The target was an HPt domain-containing protein from Gemmiger: MEIQQICSLLEIDWQACVSRFSGNEGLYRRFLFRFPQDETWEQLARAWEQQDIPGVERGAHTLKGIAANLGLARLQADSAAVVDAVRAGRTEELPALMEQLTASCRLAREILSQPVD

The starting binder was a nanobody, numbered here sequentially along its chain: QVQLVESGGGSVQAGGSLRLSCAASGYTDDISTYGWFRQAPGKEREGVAALHLLFNSAYYADSVKGRFTVSLDNAKNTVYLQMNSLKPEDTALYYCAAKEISFSKEISPSKFDYWGQGTQVTVSA

Structure prediction before any mutation:
Amino acid sequence: MEIQQICSLLEIDWQACVSRFSGNEGLYRRFLFRFPQDETWEQLARAWEQQDIPGVERGAHTLKGIAANLGLARLQADSAAVVDAVRAGRTEELPALMEQLTASCRLAREILSQPVD
Amino acid sequence: QVQLVESGGGSVQAGGSLRLSCAASGYTDDISTYGWFRQAPGKEREGVAALHLLFNSAYYADSVKGRFTVSLDNAKNTVYLQMNSLKPEDTALYYCAAKEISFSKEISPSKFDYWGQGTQVTVSA
């Protein structure tokens, strides 16, 4: 899969992300394609399965930071929504918010696991 | 294939300051984290400070917070540890370390891939 196709599918503004890395495109690229191997998703999913709400907040907050720095805007927004809901005590919203976060995280991990030309 | 060389260690009285330097060379493009560790005689190596390049954030052990500052000069590929208000318990061999690309902020010796030889810091009462 070509970089342009990945950027289109994940709505990545490549130049903005490289600028965030002070022009170090190589470092950005290496972090981006390492994302599918990051354990944060599995830790978050486990916390949600166990109804460990503090663990859900910590995992979502970590994903929000990773997504922000990698330019994964949808994942960033979905992660932020979970964090905001937990902090506000709106736990009744979490099943729907977690479903959205799961979908955006799985999509990003699947696309970024593809061979890159 | 990253080499790390520490310098700036020495002896100082309690309350004094030292600045450690760590020159990084070789293939540094895959480094996500630079860290400072220390080992006192008879003790295990422990994390002191670290800088994660993805998050542009610093970690400090509770025992050094407010006294130590980690920084990176990208142009020189040099990591610094500014140590202020030094105490006798800060006496140790200080190591620079580097971790290949990882999203983890975990500061454990087993998670770091490259190590310097260390520089001695001695703080007298």

The site was largely helical. It combined the target's nonpolar F21, L27, F31, F35, I66 and L70 with R30, R34, G65, N69 and the loop residue D38. The nanobody's CDR1 met target R30, CDR2 lay against F21, F31, I66 and N69, and CDR3 covered F31, R34 and their neighbors. Every structure and binding outcome described here was computed, and none was measured.

The first candidate applied L54R/F103L to the starting design, and predicted binding fell steeply. In the parent, L54 of CDR2 touched target F21, F31 and N69, while F103 of CDR3 lay among target F31, R34, F35, D38, I66 and L70. The candidate had no reliable pose. A charge on a mostly nonpolar patch and the loss of a broad aromatic ring were both plausible causes.

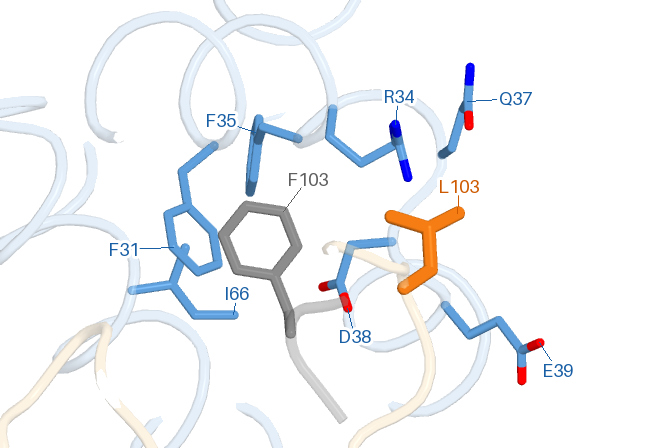
F103L, laid onto the parent's pose near target F31, R34, F35 and I66, with the old side chain gray, the new one orange and target residues blue. Only one of the repeated predictions is pictured each time, with dashes for its possible hydrogen bonds; only those that persist from model to model count as bonds in the text.

D29W/D30W was expected to weaken binding greatly. Both CDR1 aspartates had engaged target R30, D29 through a backbone hydrogen bond and D30 through a salt bridge. No dependable complex emerged with the tryptophans, which probably added awkward bulk while removing the charge that complemented the arginine.

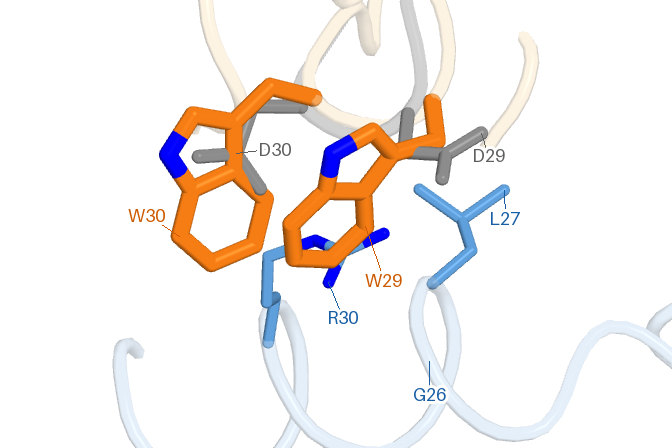
D29W/D30W, laid onto the parent's pose beside target G26, L27 and R30.

Once H52N/I101E was made, the modelled grip was far looser than the parent's. H52 of CDR2 had rested on target F31, and I101 of CDR3 had packed against target R30, F31 and R34, with a backbone hydrogen bond to R34. The new pose was uncertain, but both replacements offered less nonpolar surface to the target's phenyl ring.

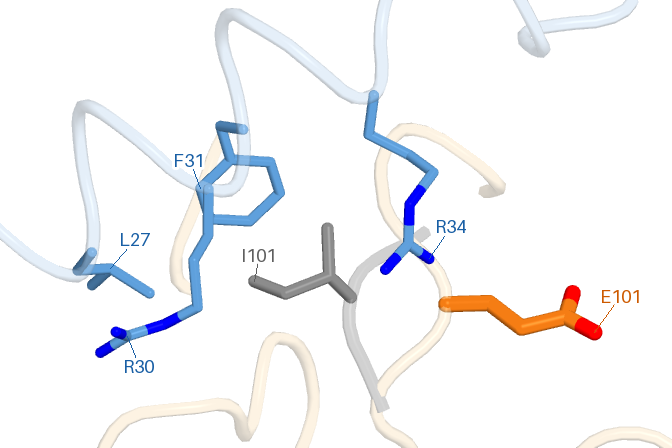
I101E, laid onto the parent's pose near target R30, F31 and R34.

T33S/F55Y/S108R was notable for improving predicted binding. Binder positions 33 in CDR1 and 108 in CDR3 had no steady target contact before or after. In CDR2, F55 had packed against target I66, whereas Y55 only brushed G65, I66 and N69. These contacts did not explain the gain, and no single substitution could be credited. All three were carried into the new parent.

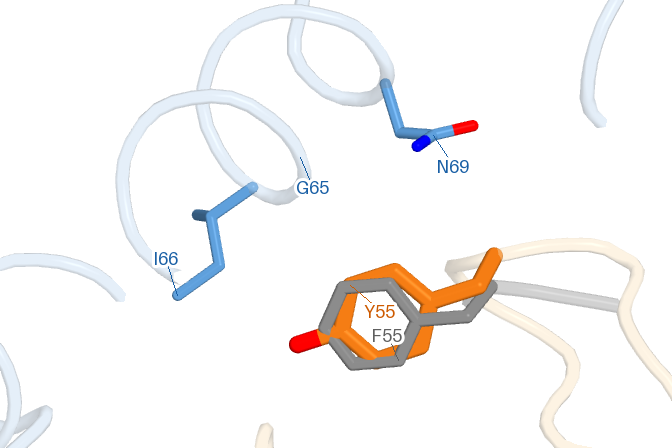
F55Y beside target G65, I66 and N69.

The effect of I101E alone on computed binding was strongly negative. The glutamate formed a salt bridge with target R34 and still packed against it, but the isoleucine's backbone hydrogen bond and its contact with target F31 disappeared. Binder H52 also lost F31. The new ion pair apparently could not repay the loss of nonpolar packing and backbone bonding.

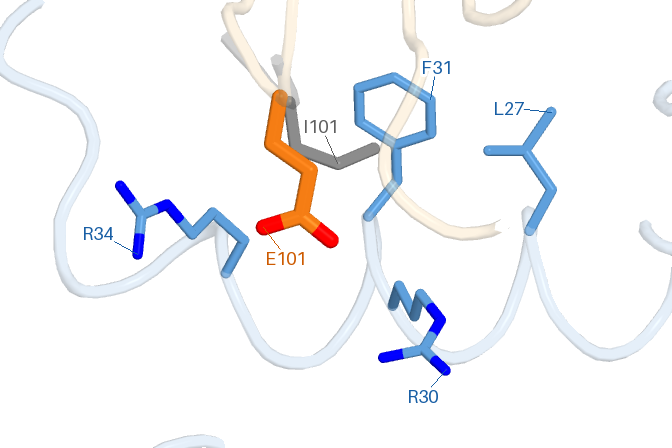
I101E among target L27, R30, F31 and R34.

When I101V/F103I was applied, predicted binding dropped sharply and the binder could not be placed with confidence. Both CDR3 residues had lain against target F31 and R34. The replacements remained hydrophobic but were smaller, suggesting that size or shape mattered at one or both positions.

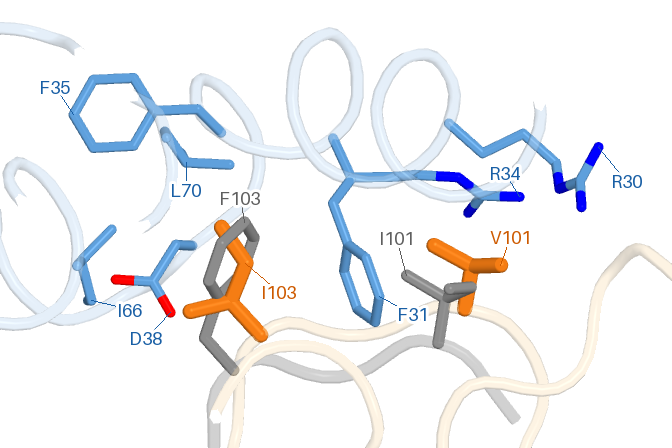
I101V/F103I with target R30, F31, R34, F35, I66 and L70.

D29E/S32I/S102G was expected to bind much more weakly than the parent. Binder D29 had packed and hydrogen-bonded against target R30, S32 of CDR1 had lain on target F31, and S102 of CDR3 had grazed the same ring. No trustworthy pose remained. Crowding by the isoleucine was one possibility, alongside a longer acid at 29 and a more flexible CDR3.

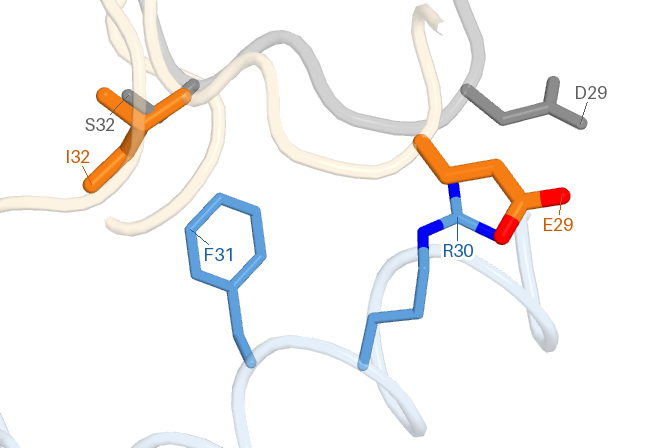
D29E/S32I beside target R30 and F31.

With Y55F/I107L in place, the binder was predicted to hold about as tightly as the parent. F55 restored packing against target I66, and binder I101 gained contact with target R30, while position 107 in CDR3 had no steady contact with either side chain. The tyrosine hydroxyl seemed dispensable in this setting. The parent was retained.

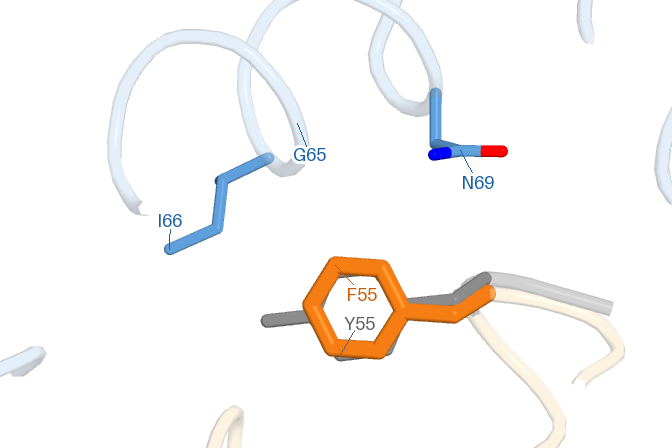
Y55F beside target G65, I66 and N69.

D29A/S32T/Y55G was instructive because it severely impaired modelled binding. It trimmed the aspartate beside target R30, added a methyl group next to target F31, and removed the ring that skimmed target G65, I66 and N69. Without a credible pose, the loss could not be assigned among them.

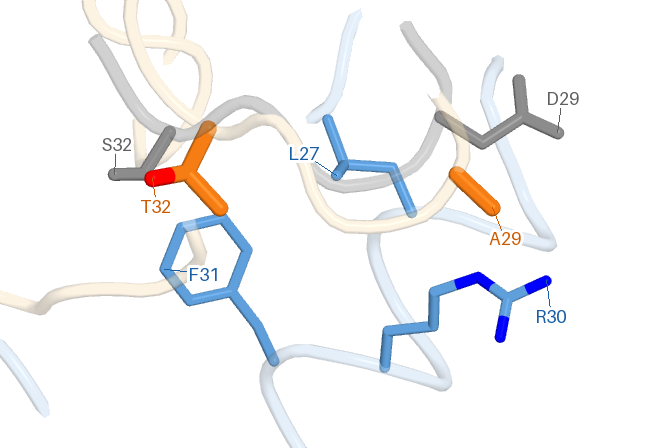
D29A/S32T near target L27, R30 and F31.

The predicted effect of Y55H was strongly negative, and the complex became uncertain. The tyrosine had touched target G65, I66 and N69 only lightly, so the contacts gave little warning. Since phenylalanine had been tolerated, the smaller, more polar imidazole may have been a poor partner for I66.

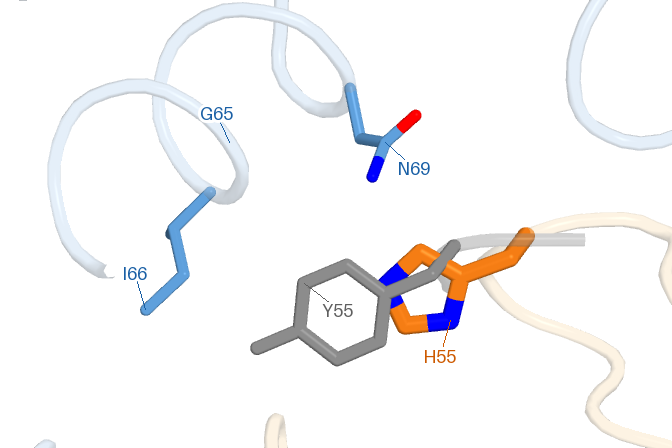
Y55H near target G65, I66 and N69.

When S32Y/Y55L was introduced, computed binding fell a long way, again with no convincing pose. Tyrosine put a large ring where the binder's serine had already reached target F31, and leucine removed the aromatic ring beside target I66. Either crowding at 32 or altered shape at 55 could have been responsible.

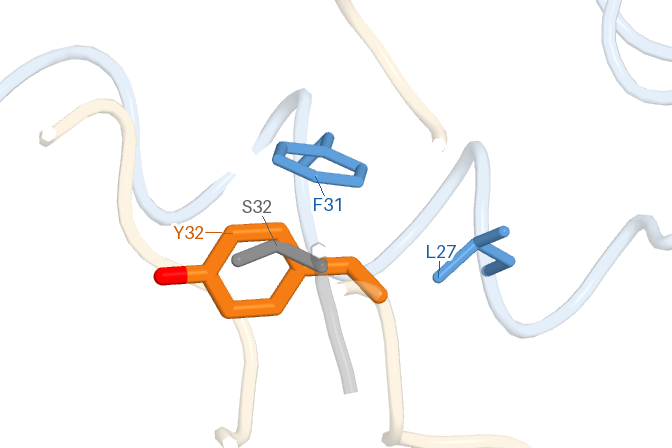
S32Y beside target L27 and F31.

L53F/I107L was expected to improve binding. In CDR2, phenylalanine packed against target L27 as leucine had, while L107 made no steady target contact. Binder I101 again picked up target R30. Because I107L had also appeared in a neutral candidate, the larger nonpolar surface at 53 was the likelier contributor, although it was not tested alone. This candidate became the parent.

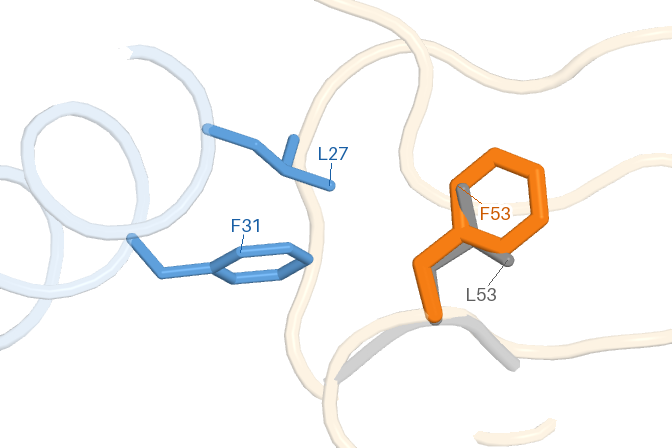
L53F beside target L27 and F31.

Once F53I/Y55F/L107I was made, the predicted hold on the target was much looser. I53 only grazed target L27, where F53 had packed against it. Position 55 packed against target I66 with either ring in this comparison, and position 107 still lacked steady contact. The thinner packing at 53 was the most evident explanation, though the other substitutions could have contributed.

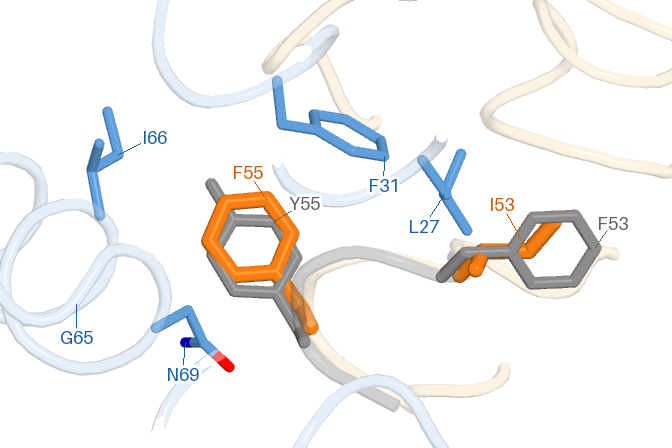
F53I/Y55F with target L27, F31, G65, I66 and N69.

S32G merited attention because it improved computed binding. Serine had packed against target F31, which glycine scarcely reached, but binder F53 now met F31 as well as L27. Binder L54 lost its contact with target F21. Removing the side chain seemed to let the two phenyl rings meet, an interpretation consistent with the poor predictions for every candidate that enlarged residue 32. The substitution was carried forward.

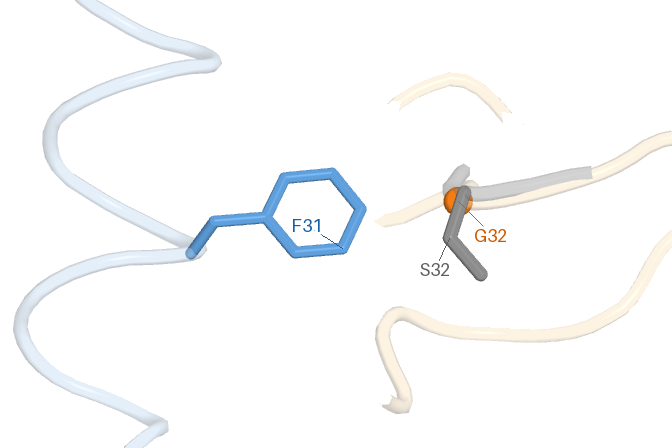
S32G beside target F31.

The effect of D29Q/L54W/Y55Q on predicted binding was strongly negative. Q29 still lay against target R30 but lost the backbone hydrogen bond. W54 reached target F21 and kept F31, I66 and N69, but gave up L70, and Q55 made no steady contact. Binder H52 also lost target F31, and binder F103 lost target R34. The bulky indole may have displaced neighboring contacts, but its effect was not isolated.

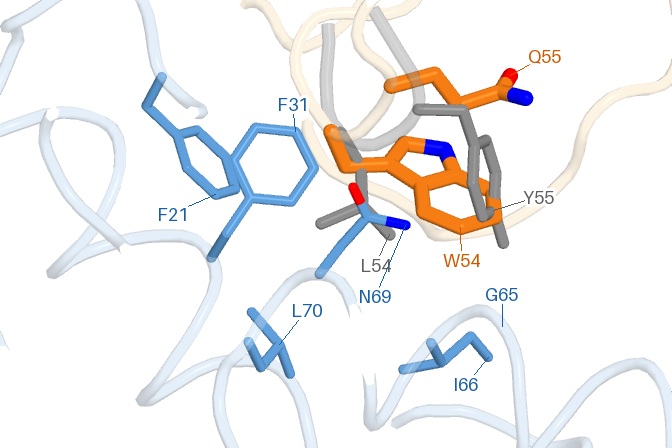
L54W/Y55Q with target F21, F31, I66, N69 and L70.

The best design overall carried S32G/T33S/L53F/F55Y/I107L/S108R. It had a confidently modelled interface and was predicted to bind far better than the starting nanobody: QVQLVESGGGSVQAGGSLRLSCAASGYTDDIGSYGWFRQAPGKEREGVAALHFLYNSAYYADSVKGRFTVSLDNAKNTVYLQMNSLKPEDTALYYCAAKEISFSKELRPSKFDYWGQGTQVTVSA

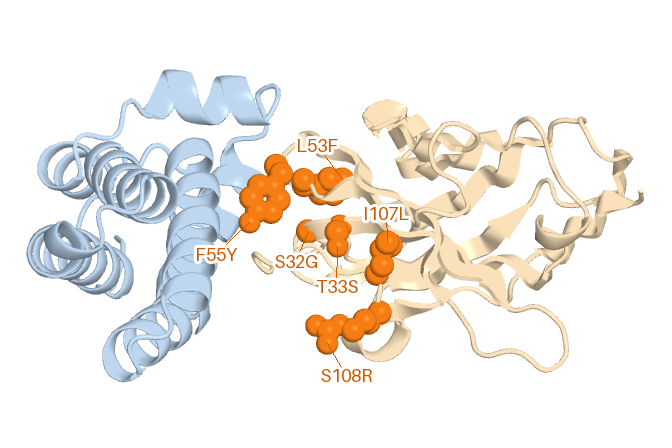
The final complex, with the target pale blue, the binder pale orange and side chains that differ from the start as orange spheres.

The predictions favored a close nonpolar enclosure of target F31, built from binder H52, F53, L54, I101 and F103, with glycine at 32 apparently making room. Phenylalanine at 53 also covered target L27, leucine at 54 reached I66, N69 and L70, and the ring at 103 extended across R34, F35, D38, I66 and L70. Binder D29 and D30 supplied a backbone hydrogen bond and a salt bridge to target R30, and I101 a backbone hydrogen bond to R34. Position 55, despite its light contact, favored tyrosine or phenylalanine.

The clearest substitutions to avoid were glutamate at 101, even with its salt bridge, and histidine at 55. On the weaker evidence of combined substitutions, the predictions also discouraged enlarging residue 32, shrinking 53, 101 or 103, placing charge or great bulk at 54, and replacing the CDR1 aspartates.